The target is a DUF4232 domain-containing protein from Streptomyces.

Target sequence, whose residues carry no prefix: MNHLLLTVTNTGSKDCVLVDYPALRFGAAQSVPPAVEESKPQAVVTLAPGESGYASVLLFAADGSGFAGYTAKTLDVYFNVKSPSAARPSLPAKGVYVDSSISVSYWQSDMGDALAW

Starting antibody Fv, with heavy (H:) and light (L:) chains each numbered sequentially: VH: DVQLQESGPSLVKPSQTLSLTCSVTGDSDIRYFWSWIRKFPGNRLEYMGYVFLINVTEYNPSLKSRISITRDTSKNQYYLDLNSVTTEDTATYYCANLESGYWGQGTLVTVSA VL: DIVLTQSPATLSVTPGNSVSLSCRASQSEGGVFHWYQQKSHESPRLLIKYADTRASGIPSRFRGRGRGTRFRLSINSVETEDFGMYFCQQTTEDNVTFGGGTKLEIK

In silico complex, binder last:
Amino acid sequence: MNHLLLTVTNTGSKDCVLVDYPALRFGAAQSVPPAVEESKPQAVVTLAPGESGYASVLLFAADGSGFAGYTAKTLDVYFNVKSPSAARPSLPAKGVYVDSSISVSYWQSDMGDALAW
Amino acid sequence: DVQLQESGPSLVKPSQTLSLTCSVTGDSDIRYFWSWIRKFPGNRLEYMGYVFLINVTEYNPSLKSRISITRDTSKNQYYLDLNSVTTEDTATYYCANLESGYWGQGTLVTVSA
Amino acid sequence: DIVLTQSPATLSVTPGNSVSLSCRASQSEGGVFHWYQQKSHESPRLLIKYADTRASGIPSRFRGRGRGTRFRLSINSVETEDFGMYFCQQTTEDNVTFGGGTKLEIK
């Protein structure tokens, strides 16, 4: 399994905007993954209350072209590079393997669009 | 390629605040952690902390009560403030990007009366 | 905090011979592990990142290996330019620590 799907749901009472792409820290990483620029949506993703947004994460390239891999047991998710704090979703107890080929999509309003990346 | 350079005073009196600037040229990617490390006499290295993204910081617990790391993205600079210094804070101070492995040249700061 | 213990503290070698430097961590927490070289009056130079990946421009005679709590840096056929200090480093989410260093010197 070399992909993750991030789902964020607006549980508030007002619309919220998902800008750009999430900044992700896997374990003790000293940088966050680059975005797949081609995944940038044409319109800003706005979530009404109860709606969800999505981003896909390529953890490592299936063709083995990545290097410097490690297993992360934690993930911090910042909504974007300007976010002051992170959410910490649960990961499998065994952790998640990542390597240098890691990338993340921009936030999408449709799950199918996110899974295309 | 990224280049880092420390600047600031070489001599600070005890009880004062040590303030240093790291100037970054080249690829100042916001995705990286921007760190301060110091080397004491006797070759011991100590990690001090980082600033990440816009203003996310984490500090060495031993320094947490007196350290502040901040950044100014418009100037491509980040800063170290270490309060209430003693002679035990005498060290060579480095700014570094630990992901890329690029370090500044280091600046020796001596704390003495 | 994770303590890194490097051994030996000093290693004397004749150029052309091979050596192995050891770094042991007090515990394993899924962090990342790096090796640095520091020559006199120079900044540390990243040699090996993520335990086994050579940094850009690092000669193939440098090789890292290990996982968990036991890490080694090998230098095959030491050259005169290799003498200096070697430090290991680990990073966890909360903490970055360095080993005490191994001095590689000419025999």

All structures and binding outcomes described here are computed predictions, not measurements.

## Variant 1

What does H:R31→I + H:F52→N do to the starting design?

Result: Predicted affinity is far lower, and the starting design remains the running best. Originally, H:R31 hydrogen bonds to the V32 backbone and rests against V32 and P34, while H:F52 meets V32 and Y78. The variant cannot be placed reliably on the target, so its contacts are unknown, and neither substitution can be blamed alone.

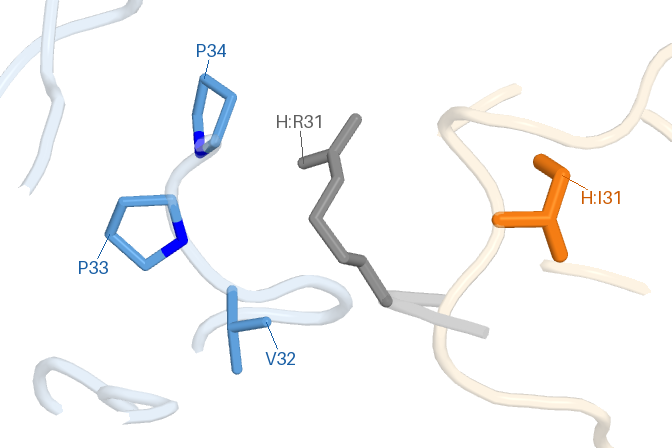
H:R31→I is laid onto the earlier pose near V32, P33 and P34, with the old side chain gray, the new one orange and target residues blue. The close-ups each come from a single predicted structure, whose polar contacts are dashed; the description keeps to bonds found in a majority of the models.

## Variant 2

How does H:F33→P, in CDR-H1, fare?

Result: It is predicted to bind far more weakly and is dropped. H:F33 lies against R25, Q30 and S31 and shares a backbone hydrogen bond with Q30. With proline, no dependable binding arrangement emerges, plausibly because it has neither an aromatic ring nor a backbone NH.

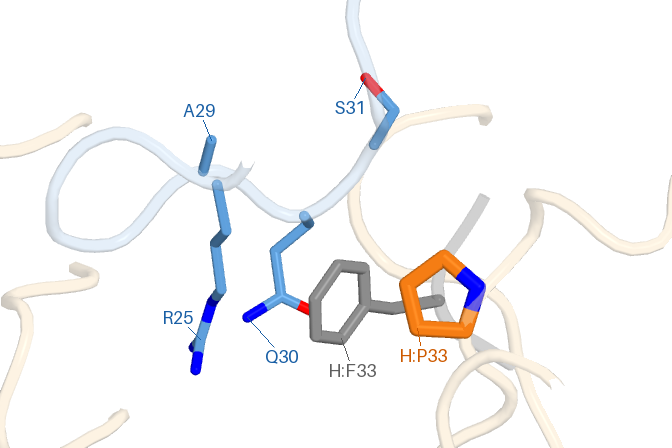
H:F33→P is shown with target residues R25, A29, Q30 and S31.

## Variant 3

What follows from H:L53→I, in CDR-H2?

Result: Predicted affinity is about the same, so leucine stays. H:L53 touches A23, Y78 and V81, whereas isoleucine, which branches nearer the backbone, keeps only V81. Elsewhere H:F52 leaves Y78 and L:T91 leaves Q30, while H:Y50 settles against R25, perhaps offsetting the losses.

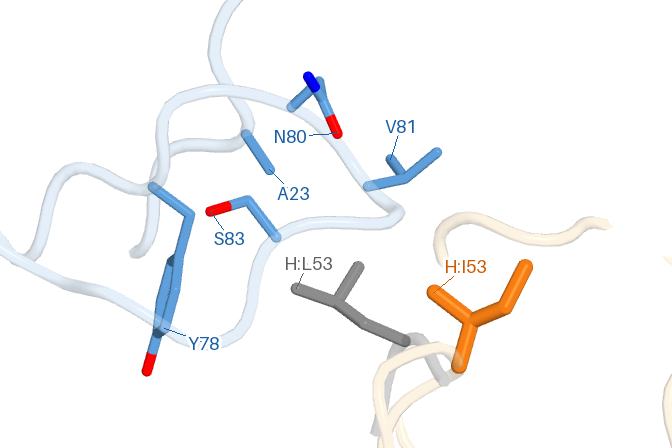
H:L53→I appears among target residues including A23, Y78 and V81.

## Variant 4

What happens next door with H:I54→V?

Result: This variant is predicted to bind more tightly and becomes the running best. Both side chains contact K82. H:R31 gives up P34 and its hydrogen bonds to V32 but gains Y21, while H:Y50 reaches Q30 and L:E93 reaches A28. Being one carbon smaller, valine may let the loops seat differently.

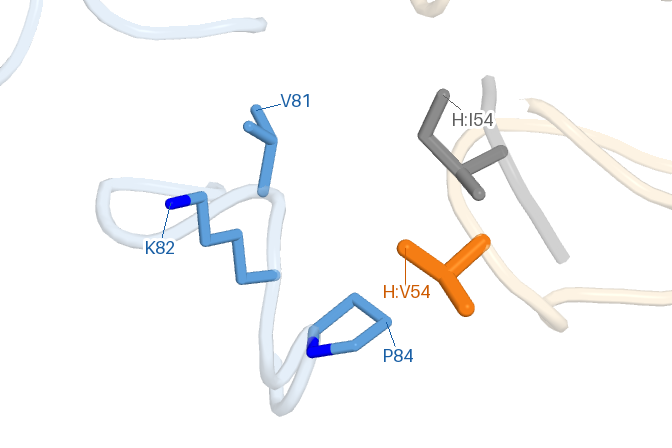
H:I54→V is drawn beside target residues V81, K82 and P84.

## Variant 5

What is the effect of L:Y50→M, in CDR-L2?

Result: Predicted binding is essentially unchanged, and the substitution is not kept. Tyrosine touches A68 in the running best, and methionine touches both A68 and Y70. H:R31 returns to its original contacts, while H:Y50 loses Q30 and L:T53 loses F67. This patch appears to accept either a ring or a flexible nonpolar chain.

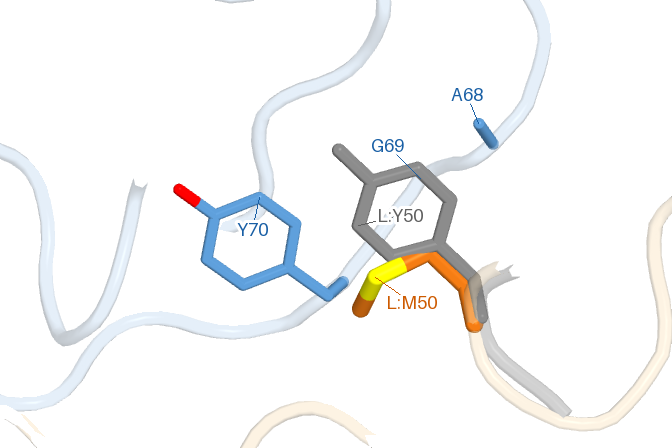
L:Y50→M is shown near A68, G69 and Y70, with the old binder laid onto the new pose.

## Variant 6

What does adding a hydroxyl through H:F33→Y do?

Result: It is predicted to weaken binding greatly, so phenylalanine stays. Tyrosine retains R25, Q30 and S31 and adds contact with A29, including a hydrogen bond to its backbone. L:V32 gains Y70, but H:R31 loses Y21, H:Y50 loses Q30 and L:E93 loses A28. Accommodating the hydroxyl may cost more than its hydrogen bond repays.

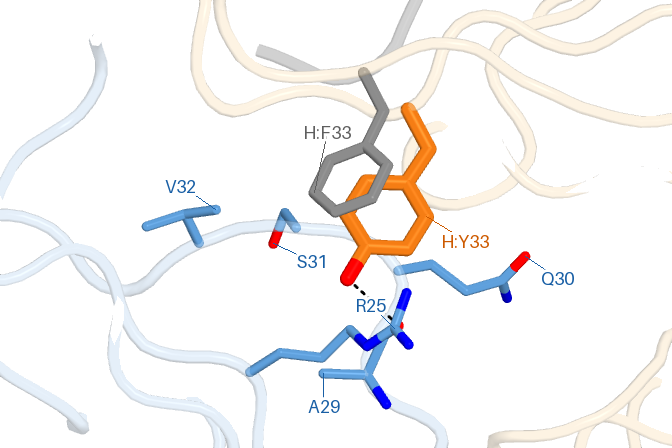
H:F33→Y appears with target residues R25, A29, Q30, S31 and V32.

## Variant 7

How does L:V96→T, in CDR-L3, compare?

Result: Predicted affinity is higher, making this the running best. Valine only grazes Q30, whereas threonine hydrogen bonds to it. The two are similar in shape, so the likely benefit is a polar partner for the glutamine without added bulk. L:V32 also gains A29, and L:E93 trades contact with A28 for a salt bridge to R88.

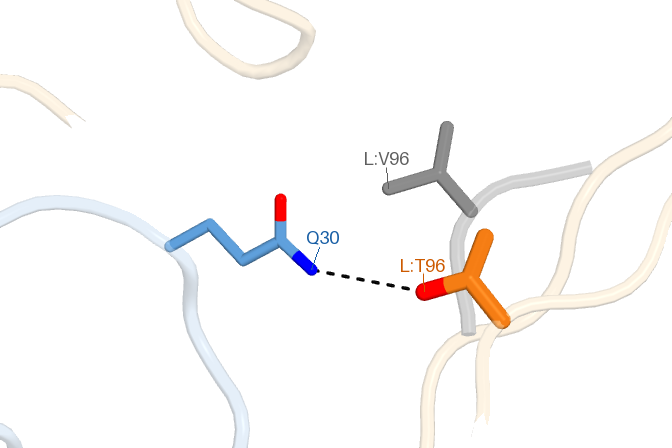
L:V96→T is drawn next to target residue Q30.

## Variant 8

What comes of L:V32→I, in CDR-L1?

Result: The variant is predicted to bind about as well as the running best and is not adopted. Either side chain rests on A28 and A29, so the extra carbon finds no new partner. H:I30 gains contact with V81, without evident benefit.

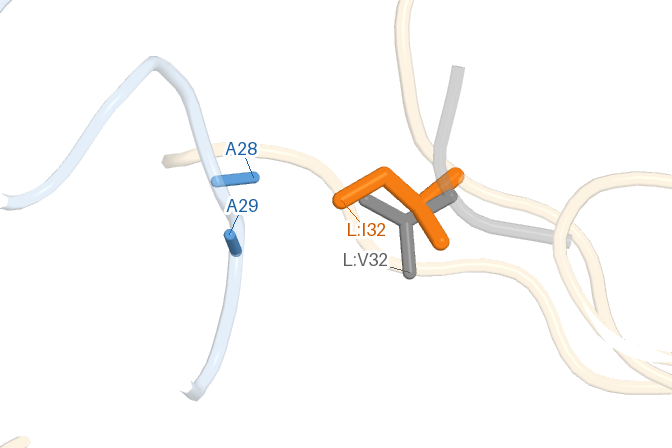
L:V32→I is shown beside target residues A28 and A29.

## Variant 9

What about the pair H:Y32→K + L:V32→I?

Result: Together they are predicted to strengthen binding, and both enter the running best. Neither tyrosine nor lysine at H:32 holds a lasting contact with the target, while L:32 shifts from A28 and A29 to Y70. H:E58 gains a salt bridge to R25, H:R31 loses V32, and L:T53 loses its contact and hydrogen bond with A68. Since isoleucine alone made no clear difference, the lysine probably matters, though its contacts do not show how.

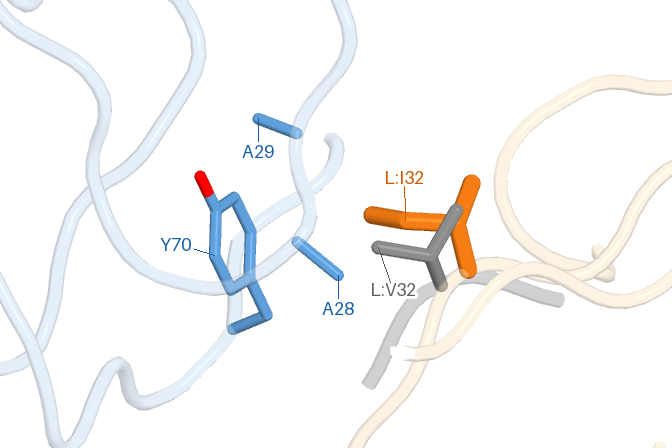
L:V32→I appears with target residues A28, A29 and Y70.

## Variant 10

How does the shorter side chain of H:L53→V fare?

Result: It is predicted to bind worse, and leucine is retained. Leucine spans Y78 and V81, but valine reaches only V81. H:Y47 loses its hydrogen bond to Q30 and H:N55 leaves P84, although H:R31 and L:T53 gain contacts. Isoleucine also lost Y78 without a predicted penalty, so valine's smaller volume or the changes elsewhere may explain the difference.

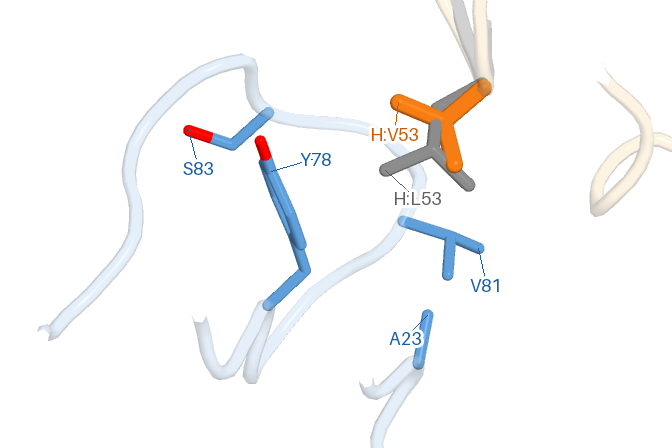
H:L53→V is drawn with target residues A23, Y78, V81 and S83.

## Variant 11

What does the reversal L:I32→V do with H:K32 in place?

Result: Predicted affinity hardly moves, and the running best keeps isoleucine. Valine touches A29 where isoleucine touched Y70. The two again look interchangeable, which points to H:Y32→K as the main source of the predicted gain in variant 9.

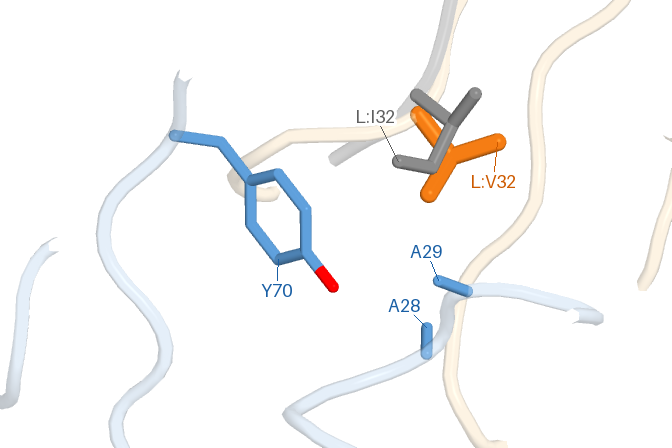
L:I32→V is shown near target residues A28, A29 and Y70.

## Variant 12

What is the outcome of H:R31→L + H:N55→Y?

Result: The pair is predicted to bind far more weakly and is discarded. Leucine keeps contact with Y21 and adds V32 but lacks arginine's hydrogen bond to the Y21 backbone. Tyrosine keeps P84 and reaches K82, which H:V54 no longer touches. The missing hydrogen bond, crowding near K82 or both could be responsible.

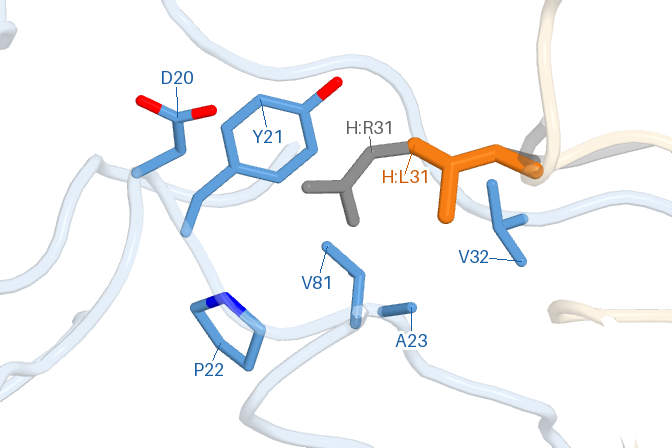
H:R31→L appears among target residues including Y21, V32 and V81.

## Variant 13

How does H:Y50→K + H:L98→Q compare?

Result: Predicted affinity is much lower, so neither substitution is carried forward. H:Y50 hydrogen bonds to R25 and lies against R25 and Q30. Lysine hydrogen bonds to Q30 but puts a positive charge beside R25, and glutamine at H:98 loses leucine's faint contact with Q30. Among other shifts, the hydrogen bonds from H:R31 to Y21 and H:Y47 to Q30 disappear. Charge repulsion is a plausible cause, though the lysine is not tested alone.

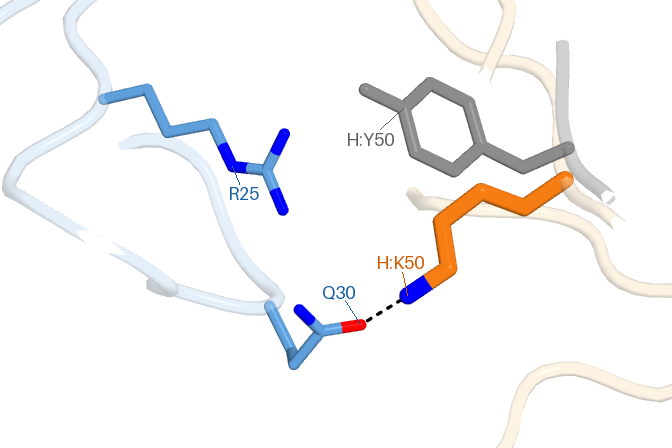
H:Y50→K is drawn beside target residues R25 and Q30.

## Variant 14

What happens when H:V54→F introduces a ring?

Result: The substitution is predicted to weaken binding sharply, and valine stays. Valine nestles against V81 and K82, with a backbone hydrogen bond to V81. Phenylalanine exchanges these for contact with Y78 and N80, while H:L53 loses V81 and H:N55 loses P84. The ring seems to displace the loop, consistent with the earlier preference for valine over the larger isoleucine.

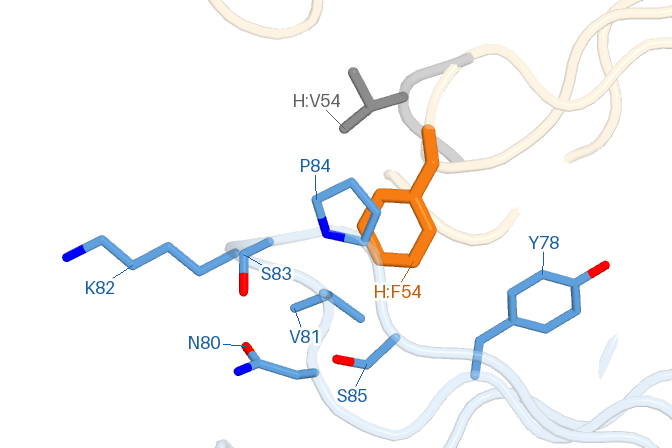
H:V54→F is shown near Y78, N80, V81 and K82, with the old binder laid onto the new pose.

## Variant 15

What follows from H:I30→L + H:N55→S?

Result: This pair is predicted to bind better and becomes the running best. Leucine sits against V81, which isoleucine only brushed, while serine has less contact with P84 than asparagine had. H:R31 also gains V81, and L:T91 gains Q30. Better coverage of the nonpolar V81 may help, but the two substitutions cannot be credited separately.

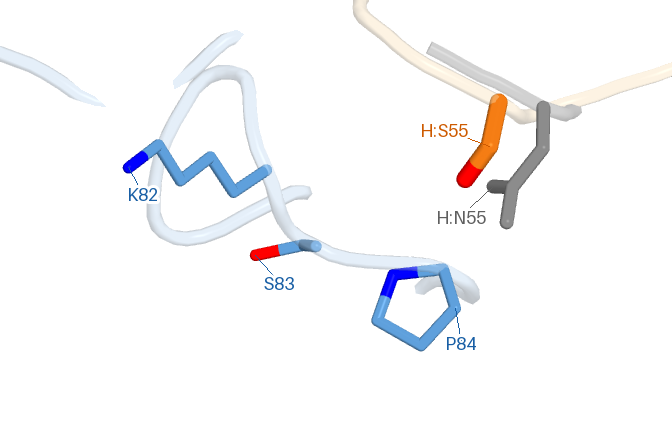
H:N55→S appears with target residues K82, S83 and P84.

## Variant 16

What does H:S100→K, in CDR-H3, do?

Result: Predicted binding stays about level, and serine is kept. Neither residue is in sustained contact with the target, which probably explains why the added length and charge matter so little.

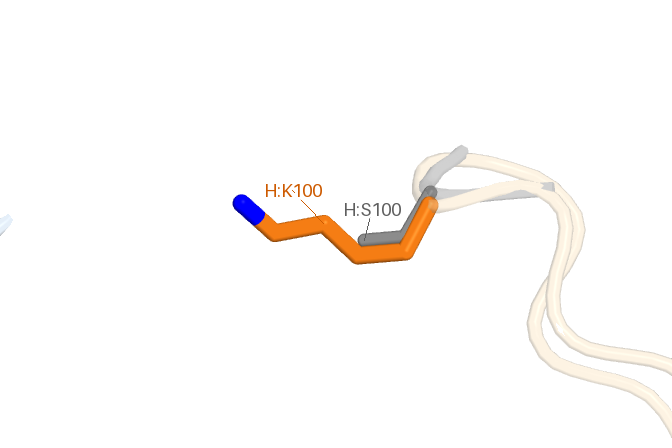
H:S100→K is shown with no target residue close enough to draw.

## Variant 17

How does H:S55→F fare?

Result: Predicted affinity is lower, leaving the running best unchanged. Serine just skims P84, whereas phenylalanine lies against both K82 and P84, and H:R31 loses V81. Tyrosine made the same contacts in variant 12, so a large ring may suit this position poorly despite touching more of the target.

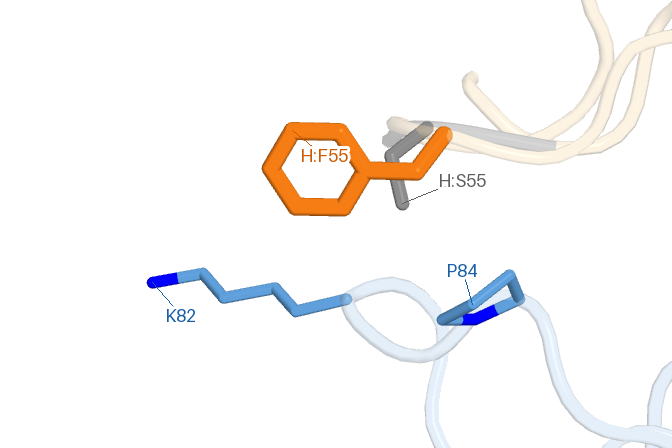
H:S55→F is drawn next to target residues K82 and P84.

## The overall best

Which design comes out ahead?

Variant 15 does, with a predicted affinity far higher than the starting design's and a confidently modelled interface. It carries H:I30→L + H:Y32→K + H:I54→V + H:N55→S + L:V32→I + L:V96→T.

Final sequence: VH: DVQLQESGPSLVKPSQTLSLTCSVTGDSDLRKFWSWIRKFPGNRLEYMGYVFLVSVTEYNPSLKSRISITRDTSKNQYYLDLNSVTTEDTATYYCANLESGYWGQGTLVTVSA VL: DIVLTQSPATLSVTPGNSVSLSCRASQSEGGIFHWYQQKSHESPRLLIKYADTRASGIPSRFRGRGRGTRFRLSINSVETEDFGMYFCQQTTEDNTTFGGGTKLEIK

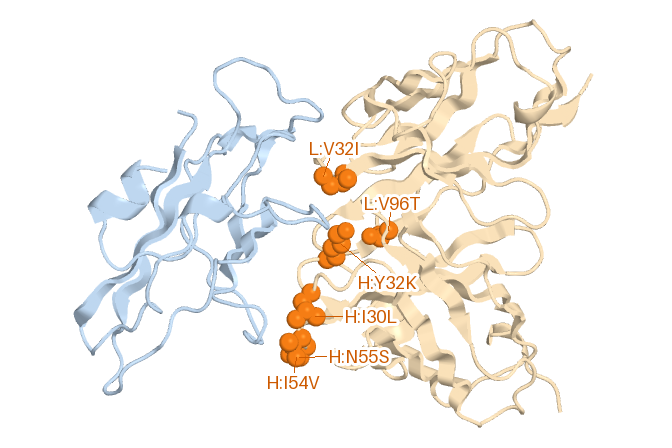
The final complex shows the target in pale blue and the binder in pale orange, with side chains that differ from the start as orange spheres.

## What the target wants

What do the predictions favor in a binder?

Around R25, Q30 and S31, they favor aromatic surfaces with well-placed polar groups: phenylalanine at H:33, tyrosine at H:50 to hydrogen bond with R25, and partners for Q30. H:Y47 is one such partner. Threonine is preferred to valine at L:96, although its hydrogen bond is not evident in the final model.

Around V32, Y78 and V81 through P84, they favor closely fitted nonpolar residues: phenylalanine at H:52, leucine or isoleucine at H:53 and a compact valine at H:54, supported by H:L30 and H:V56. The best design also has a small serine at H:55 and keeps H:R31, which hydrogen bonds to the Y21 backbone. Evidence for H:30, H:31, H:50 and H:52 comes only from paired substitutions.

L:32 and L:50, facing A28, A29, A68 and Y70, tolerate the nonpolar alternatives tried, and lysine at H:32 appears to help indirectly. The predictions argue against proline or tyrosine at H:33, valine at H:53, large rings at H:54 or H:55 and, less certainly, a positive charge beside R25.